The target, a HAD-IA family hydrolase from Archangiaceae: MRLPSGTVLTAEALLFDMDGTIVRSQIAAEKVWKQWAERQGVDWPTLLADFHGRRMEDTIRRHAPAGVDVARECAWVLEQELIVDDGVVPVPGAPELLAALPPERWTVVTSAARRLAEHRMAVAGLPRPRQMVAGDDIQRGKPDPQGYLLGLEALGCAASRALVFEDAIAGISAGRAAGARVIAIAGTETPERLAEVDWLQDLSALRYEGQDARGQLVLRVH

The starting design, an 87-residue minibinder: MTREEKIEQAKRQFIADIDSILEKIEASEGEERQFNFYTLQALLSHYGQRFKRLTGNPEISLEDMKKFLSEESRRDLRRVLEEIRRQ

A model of the two together, with the target as the first chain:
């Protein structure tokens, strides 16, 4: 359900996906992955339907032809993603929200390689998190909850007391499987695929209002 | 934080997360219930590994962790794990 204006959310900590959640990167990512699909003879519509929210290595392993050198293909995709910045901008409201939050109370959990995540956040002008869980920090990518569980541990927060912000089905599933409440950010998934999830158009709808008497972060939907 | 403080924090988080997921399991059926079973198993695995790291004891078991839970939660967890096993 789209969260109505006036909704109050509380949490001890916040975990943000990067691509599609705090950084708009869809144009850049699709350019690179379409190029990769053409190089490999992979059906682009099939790849497009599956790659959002996943680690690059997982996408390549799922779609590449037999006998492909996965490490070489990962290196190629990463190099192109570091060069292609087309349309890389902050999700509306992300800079203001992240800058207002206590820095020890939020983190980023991304399928992107660490180098790419740092690059895209810098291009988008976003505050650097004190901690990040990147694709190269985990063995099992989204929809496996490993990344979110590591992020929660780093924050010192129980999953049941955190909010996860996500845009893609794989990441929404990962946050739910970690035991956290998930708020989806629109733009990646169709409304039908978000029917069972609370969602926001973007982060400009949220304002951080400080901490309550128990020390929980208070966010208000506007 | 000291090692002992980190262990106590992890215990509190474990209790909170297990109690929360058991409540969700009780309130769910069908595919949602199956997903909540998956979440429970992921939490148990995660906290098991976390307690092993914090204590330096690789032999920490589910039975050791159950001791942190209330009697009611231990009974609920047992029932749920038996249901999962029979599937």
């Amino acid at each position: 359900m789209r969260l109505p204006s006036g909704t109050v959310l509380t949490a001890e900590a916040l975990l943000f996906d990067m691509d599609g959640t705090i950084v708009r990167s869809q144009i850049a990512a699709e350019k690179v992955w379409k190029q990769w699909a053409e190089r490999q003879g992979v059906d682009w519509p099939t790849l497009l339907a599956d790659f959002h929210g996943r680690r690059m290595e997982d996408t390549i392993r799922r779609h590449a032809p037999a006998g492909v050198d996965v490490a070489r293909e990962c290196a190629w995709v990463l190099e192109q993603e570091l060069i292609v910045d087309d349309g890389v901008v902050p999700v509306p409201g992300a800079p203001e929200l992240l800058a207002a939050l206590p820095p020890e109370r939020w983190t980023v959990v991304t399928s992107a390689a660490r180098r790419l995540a740092e690059h895209r956040m810098a291009v988008a002008g976003l505050p650097r998190p004190r901690q990040m869980v990147a694709g190269d920090d985990i063995q099992r990518g989204k929809p496996d909850p490993q990344g979110y569980l590591l992020g929660l541990e780093a924050l010192g927060c129980a999953a049941s007391r955190a909010l996860v912000f996500e845009d893609a089905i794989a990441g929404i599933s990962a946050g739910r499987a970690a035991g956290a409440r998930v708020i989806a950010i629109a733009g990646t998934e169709t409304p039908e695929r978000l029917a069972e999830v609370d969602w926001l158009q973007d982060l400009s709808a949220l304002r951080y209002e400080g901490q309550d008497a128990r020390g929980q972060l208070v966010l208000r939907v506007h | 934080m000291t090692r002992e403080e980190k262990i106590e924090q992890a215990k509190r988080q474990f209790i909170a997360d297990i109690d929360s997921i058991l409540e969700k399991i009780e309130a769910s059926e069908g595919e949602e219930r199956q997903f909540n079973f998956y979440t429970l198993q992921a939490l148990l695995s995660h906290y098991g590994q976390r307690f092993k790291r914090l204590t330096g004891n690789p032999e920490i078991s589910l039975e050791d962790m159950k001791k942190f839970l209330s009697e009611e939660s231990r009974r609920d967890l047992r029932r749920v794990l038996e249901e999962i096993r029979r599937q």

The site comprised the target's helical residues P145, L149, L150, E153, S173 and R176 to A178, together with the loop residues D144, G156 to R161 and G179. Rich in alanine and glycine, it offered a good deal of accessible backbone. The binder's first helix lay against the G156 to S160 stretch, while its second reached across A177, P145, L149 and E153. Structures and binding effects alike were evaluated in silico, not measured.

## Trial 1: K to R at position 24

The starting design served as the first template, the best design so far. On its first helix, K24 only grazed the target's G179. With arginine in place, predicted binding fell. R24 gained a hydrogen bond to the G179 backbone, so the contacts did not explain the decline.

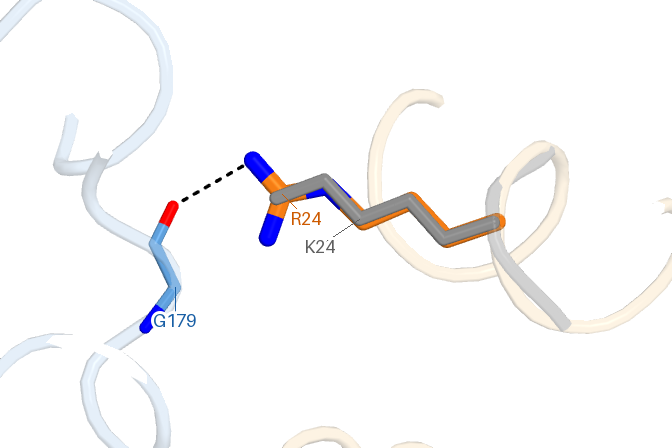
K to R at position 24 beside G179, with the old side chain in gray, the new one in orange and the target in blue. Each close-up shows one of several predicted models, with close polar atoms joined by dashes; only those that persist from model to model count as bonds in the text.

## Trial 2: T to L at position 39

T39, on the binder's second helix, rested against the target's A177 and hydrogen-bonded to the backbone of R176 and A177. The leucine variant was predicted to associate far less readily than the template. No reliable pose emerged, perhaps because leucine needed more room than was available so near the target's backbone.

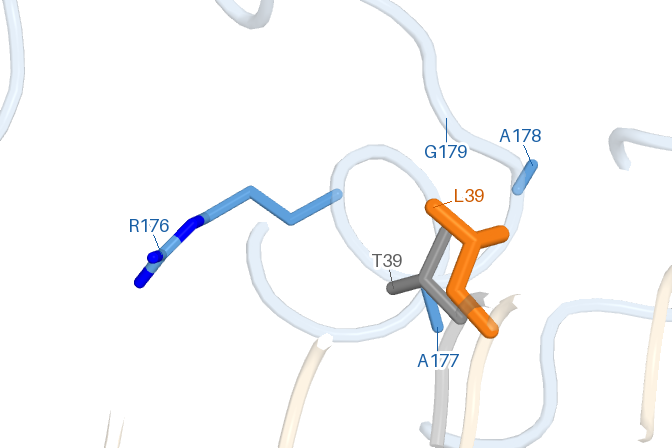
T to L at position 39, with target residues R176 to G179.

## Trial 3: D to F at position 17

The binder's D17, on the first helix, lay against the target's A158 and A159, hydrogen-bonding to the backbone of A159 and S160 and to the S160 side chain. Carrying phenylalanine, the binder formed a far weaker modelled interaction and could not be placed with confidence. A carboxylate suits exposed backbone amides, and a bulky ring presumably had nothing to offer them.

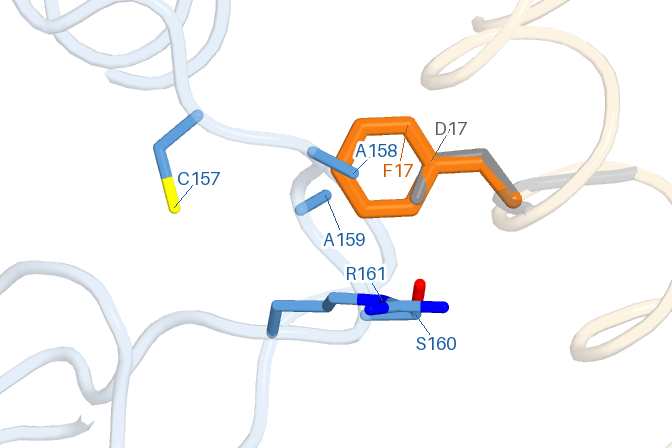
D to F at position 17, laid onto the template's pose beside target residues C157 to R161.

## Trial 4: R to Y at position 50

R50, on the second helix, leaned on the target's E153. Tyrosine sent the computed affinity sharply down. Y50 found no stable partner and the pose shifted, costing the binder its hydrogen bonds from Q13 to G156 and from T39 to R176, as well as the contact of H46 with E153. A positive charge near that glutamate may have helped hold the helix in register.

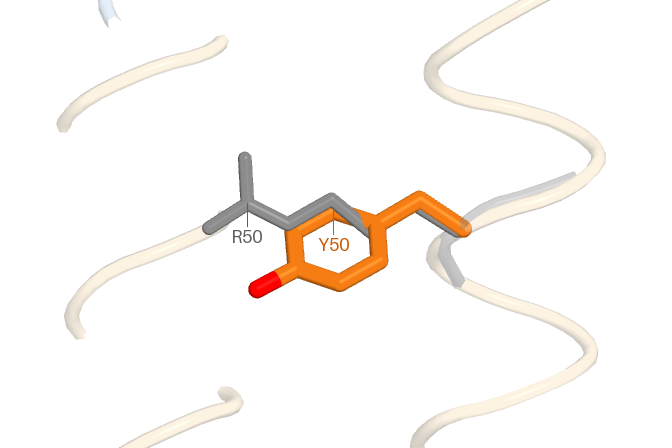
R to Y at position 50, with the old binder laid onto the new pose and no target residue near enough to draw.

## Trial 5: D to E at position 17

This substitution kept the charge of D17, which engaged the target's A158 to S160, and added one methylene. Predicted affinity dropped steeply, and the binder had no dependable pose. Charge alone was apparently insufficient, and the loop probably needed the carboxylate at aspartate's reach.

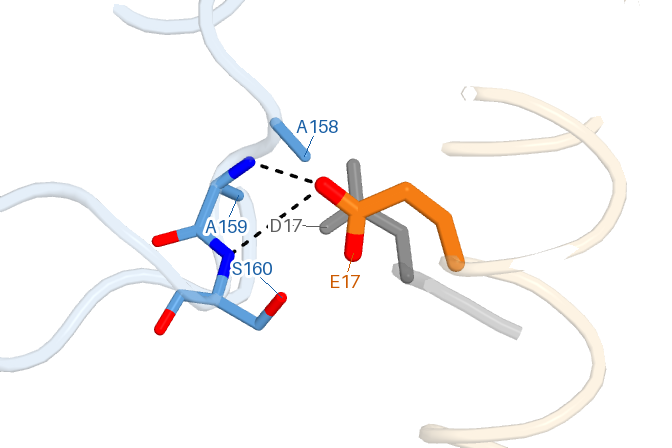
D to E at position 17, with target residues A158, A159 and S160.

## Trial 6: T to R at position 39

Arginine replaced the threonine that bonded to the target's backbone at R176 and A177. For this variant, binding was expected to deteriorate greatly. No convincing pose was found. Since arginine can donate hydrogen bonds, the likelier trouble was its size, as with leucine, or its charge near R176.

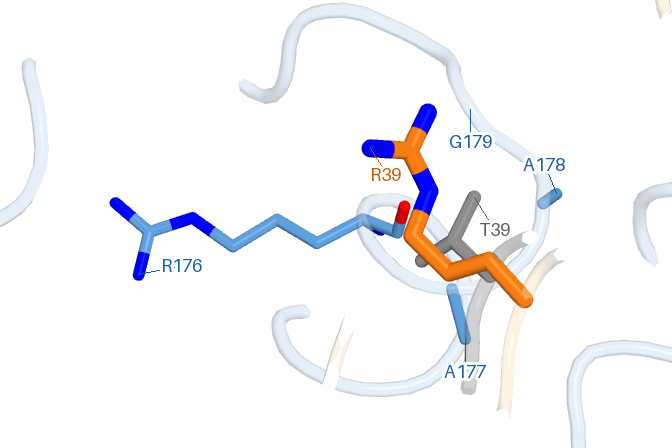
T to R at position 39, with target residues R176 to G179.

## Trial 7: Q to R at position 13

Q13, on the first helix, hydrogen-bonded to the target's G156 backbone and touched C157 and A158. With arginine in place, modelled binding fell a long way. The binder's placement became uncertain, possibly because a longer, charged side chain fitted poorly against the loop.

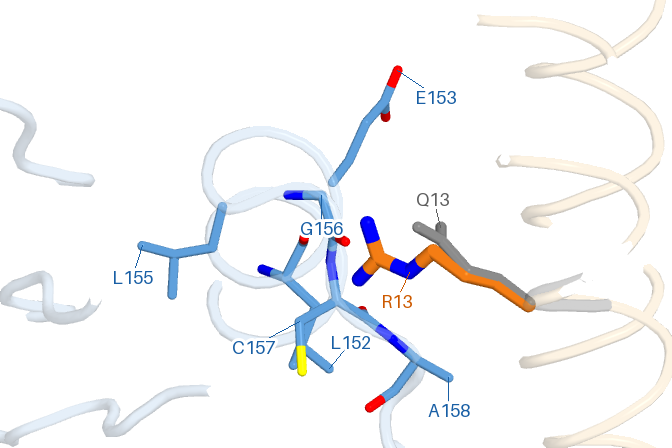
Q to R at position 13, laid onto the template's pose near target residues L152, E153 and L155 to A158.

## Trial 8: Q to I at position 13

Isoleucine removed the amide through which Q13 bonded to the target's G156. The variant was predicted to associate more readily, and it became the template. I13 nestled against G156, C157 and A158, although the binder's D17 lost both hydrogen bonds to S160 and T39 lost its bond to R176. The fit of a shorter side chain seemed to outweigh those losses.

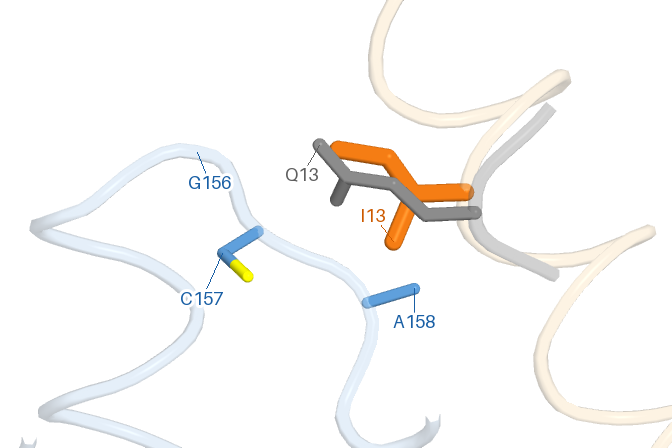
Q to I at position 13, with target residues G156, C157 and A158.

## Trial 9: L to A at position 43

L43, on the second helix, just brushed the target's L149 and A178. Carrying alanine, the binder formed a predicted interaction that roughly matched the template's, and leucine was retained. A43 made no lasting contact, suggesting that the leucine had contributed little.

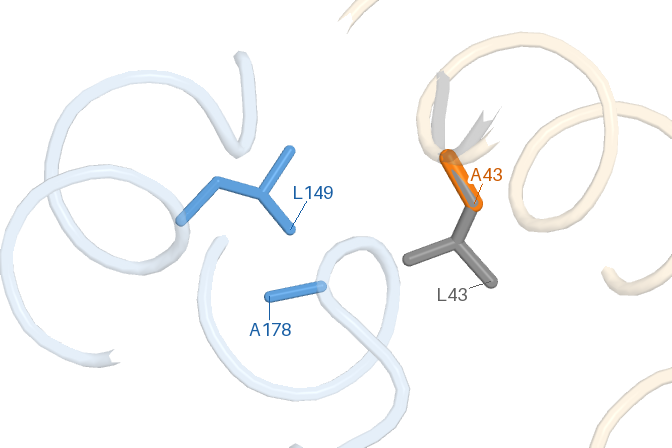
L to A at position 43, with target residues L149 and A178.

## Trial 10: L to K at position 43

Lysine put a charge where L43 skimmed the target's L149 and A178. Computed affinity went far down. K43 pressed on both residues and hydrogen-bonded to the A178 backbone. Elsewhere, the binder's Y38 traded its packing against P145 and A177 for a hydrogen bond to D144, its A42 and H46 gained contact with P145 and L150 respectively, and its D17 lost A158. Burying a charge among nonpolar groups may have cost more than the new contacts returned.

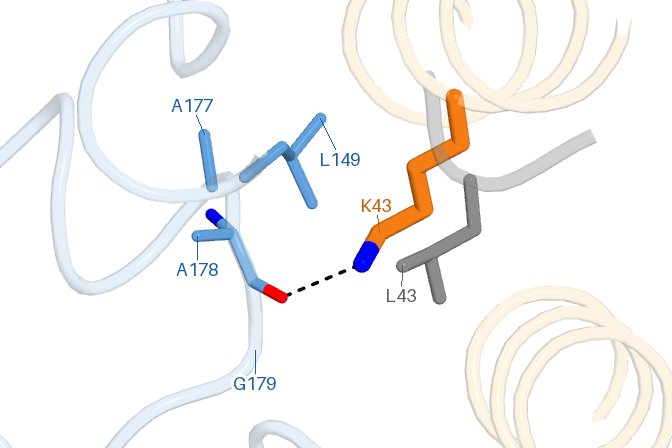
L to K at position 43, with target residues L149 and A177 to G179.

## Trial 11: I to N at position 13

I13 sat against the target's G156, C157 and A158. Predicted affinity for the asparagine variant went up, making it the new template. N13 hydrogen-bonded to the G156 backbone while still touching C157 and A158. The binder's Q9 also gained packing and a backbone hydrogen bond at G156, and D17 recovered its bond to the S160 backbone. Asparagine probably combined isoleucine's short reach with glutamine's hydrogen bonding.

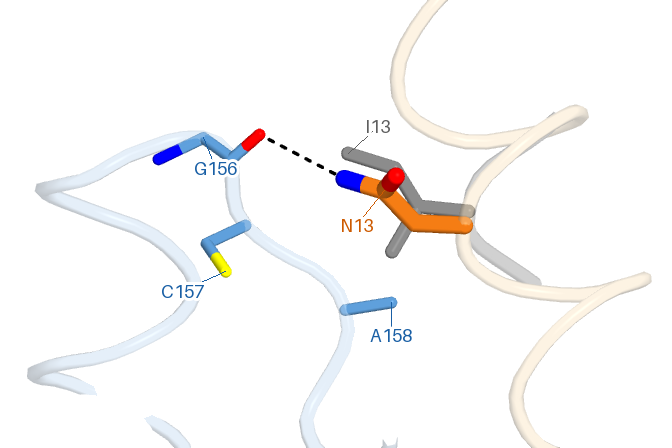
I to N at position 13, with target residues G156, C157 and A158.

## Trial 12: T to R at position 39, alongside N13

In this template, T39 touched the target's A177 and bonded to its backbone. For the arginine variant, predicted binding again deteriorated severely. This time R39 contacted A177 and bonded to the R176 backbone, while the binder's D17 lost its bond to the S160 side chain. Accommodating the larger residue may have strained the wider interface.

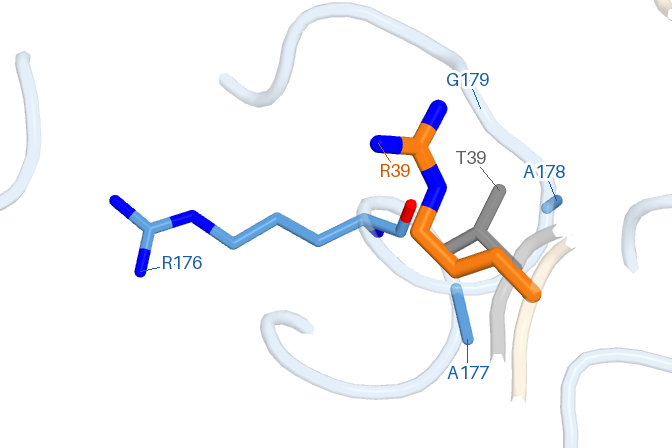
T to R at position 39, beside target residues R176 to G179.

## Trial 13: L to K at position 43, alongside N13

L43 still made only glancing contact with the target's L149 and A178. With lysine in place, modelled binding fell heavily. There was no trustworthy pose, consistent with a charge being unwelcome on this nonpolar patch.

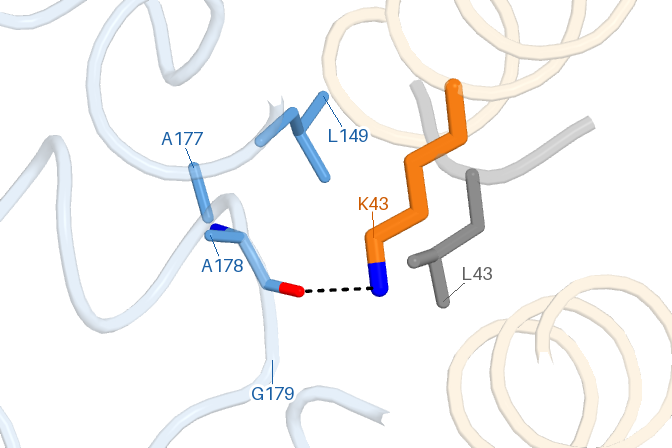
L to K at position 43, beside target residues L149 and A177 to G179.

## Trial 14: T to V at position 39

Valine kept threonine's shape but lacked the hydroxyl that bonded to the target's A177 backbone. The variant was predicted to associate about as readily as the template and was not carried forward. V39 still rested on A177, and the binder's R50 gained a salt bridge to E153. Compact shape seemed to matter more than the hydroxyl, though the new bridge may have compensated.

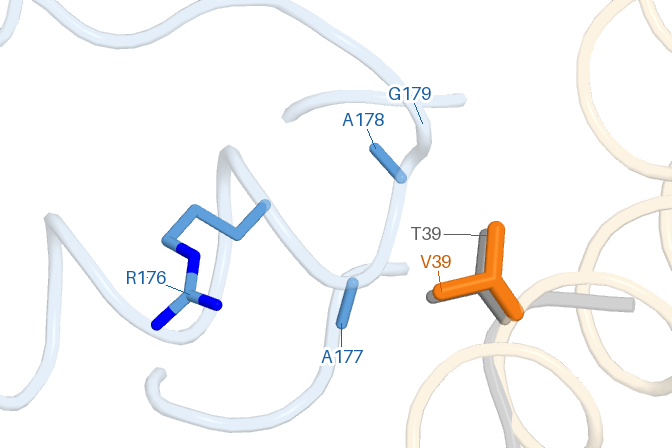
T to V at position 39, with target residues R176 to G179.

## Trial 15: Q to E at position 9

Q9, on the first helix, touched the target's G156 and hydrogen-bonded to its backbone. Carrying glutamate, the binder about equalled the template in computed binding, so glutamine stayed. E9 kept the contact without the hydrogen bond, which was probably worth little.

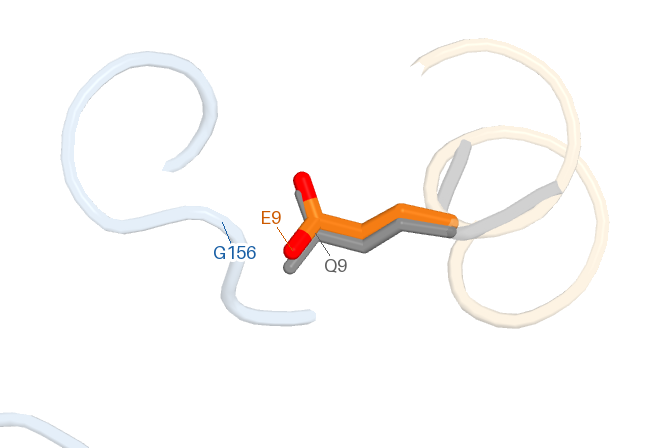
Q to E at position 9, with target residue G156.

## Trial 16: Y to T at position 38

Y38, on the second helix, lay across the target's P145 and A177. Threonine brought the predicted affinity down. T38 held no steady contact, presumably being too short to reach the nonpolar surface that the ring had covered.

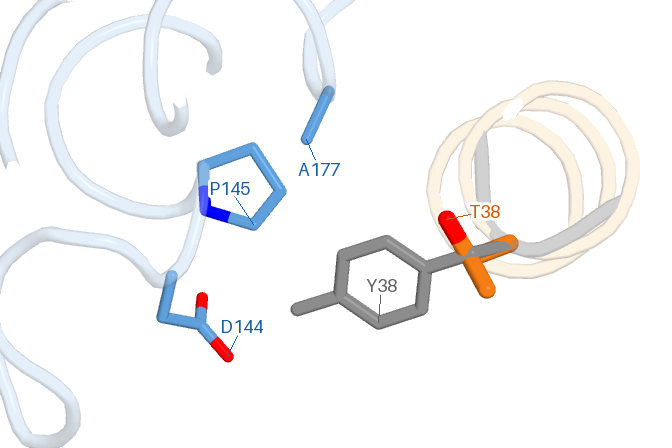
Y to T at position 38, with target residues D144, P145 and A177.

## Trial 17: A to R at position 42

A42, on the second helix, scarcely reached the target's P145, L149 and A177. Predicted affinity for the arginine variant stayed about the same, and the template was unchanged. R42 contacted P145 and formed a salt bridge with D144, but also approached the target's R140, whose like charge may have cancelled the gain.

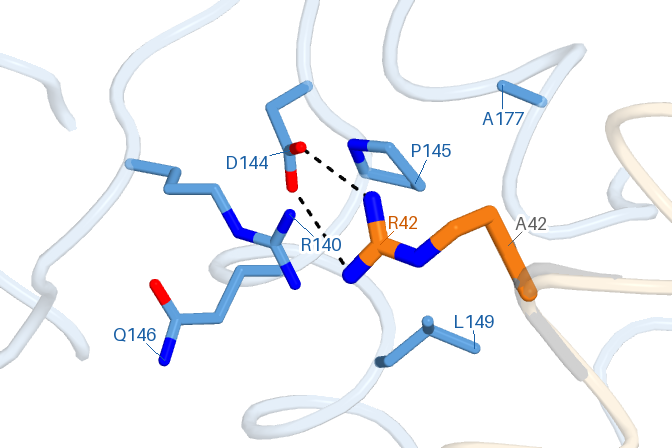
A to R at position 42, with target residues including R140, D144 and P145.

## Trial 18: D to A at position 17

Alanine removed the carboxylate with which D17 bonded to the target's A159 and S160. For this variant, binding was expected to deteriorate drastically. No pose could be assigned reliably, and with so small a replacement, the missing hydrogen bonds were a likelier cause than crowding.

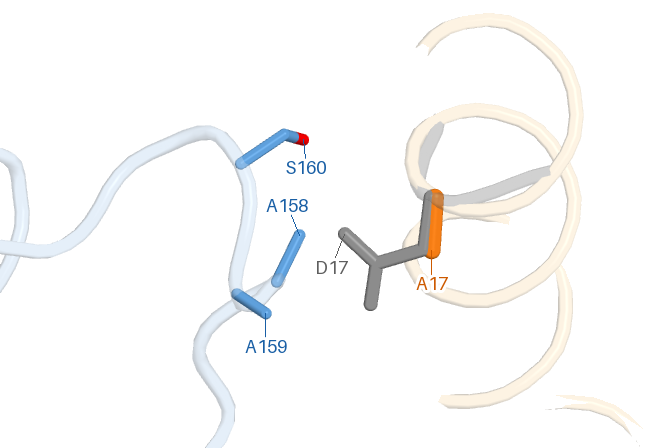
D to A at position 17, laid onto the template's pose beside target residues A158 to S160.

## What the predictions favored

The best design was that of trial 11: MTREEKIEQAKRNFIADIDSILEKIEASEGEERQFNFYTLQALLSHYGQRFKRLTGNPEISLEDMKKFLSEESRRDLRRVLEEIRRQ

It differed from the start only by Q to N at position 13, reached by way of isoleucine, yet it was predicted to bind far better, with a confidently modelled interface.

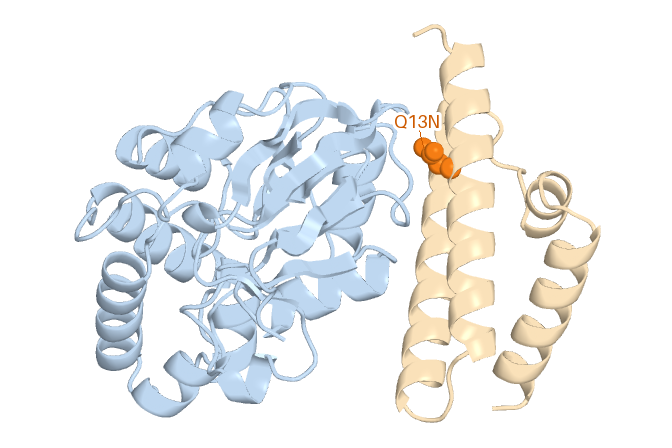
The whole final complex, with the target in pale blue, the binder in pale orange and the substituted N13 as orange spheres.

The predictions favored short polar side chains against the target's G156 to S160 loop. Binder position 17 needed aspartate, with glutamate, alanine and phenylalanine all faring far worse. Position 13 did best with asparagine, followed by isoleucine and then glutamine, while position 9 accepted glutamine or glutamate.

On the second helix, they favored a compact, beta-branched threonine or valine at position 39 against the target's A177, tyrosine's ring at 38 over P145 and A177, and arginine at 50 beside E153. The interface also included the binder's F35 on R176 and A177, H46 on L149 and E153, and R53 in a salt bridge with E153, though none of these was varied. Position 42 tolerated alanine or arginine, and 43 leucine or alanine.

The predictions argued against replacing D17, and against long side chains at 39, arginine at 13, lysine at 43, threonine at 38 and tyrosine at 50. Extra hydrogen bonds or salt bridges did not by themselves raise predicted affinity, and matching side-chain length to the target's exposed backbone appeared to count for more.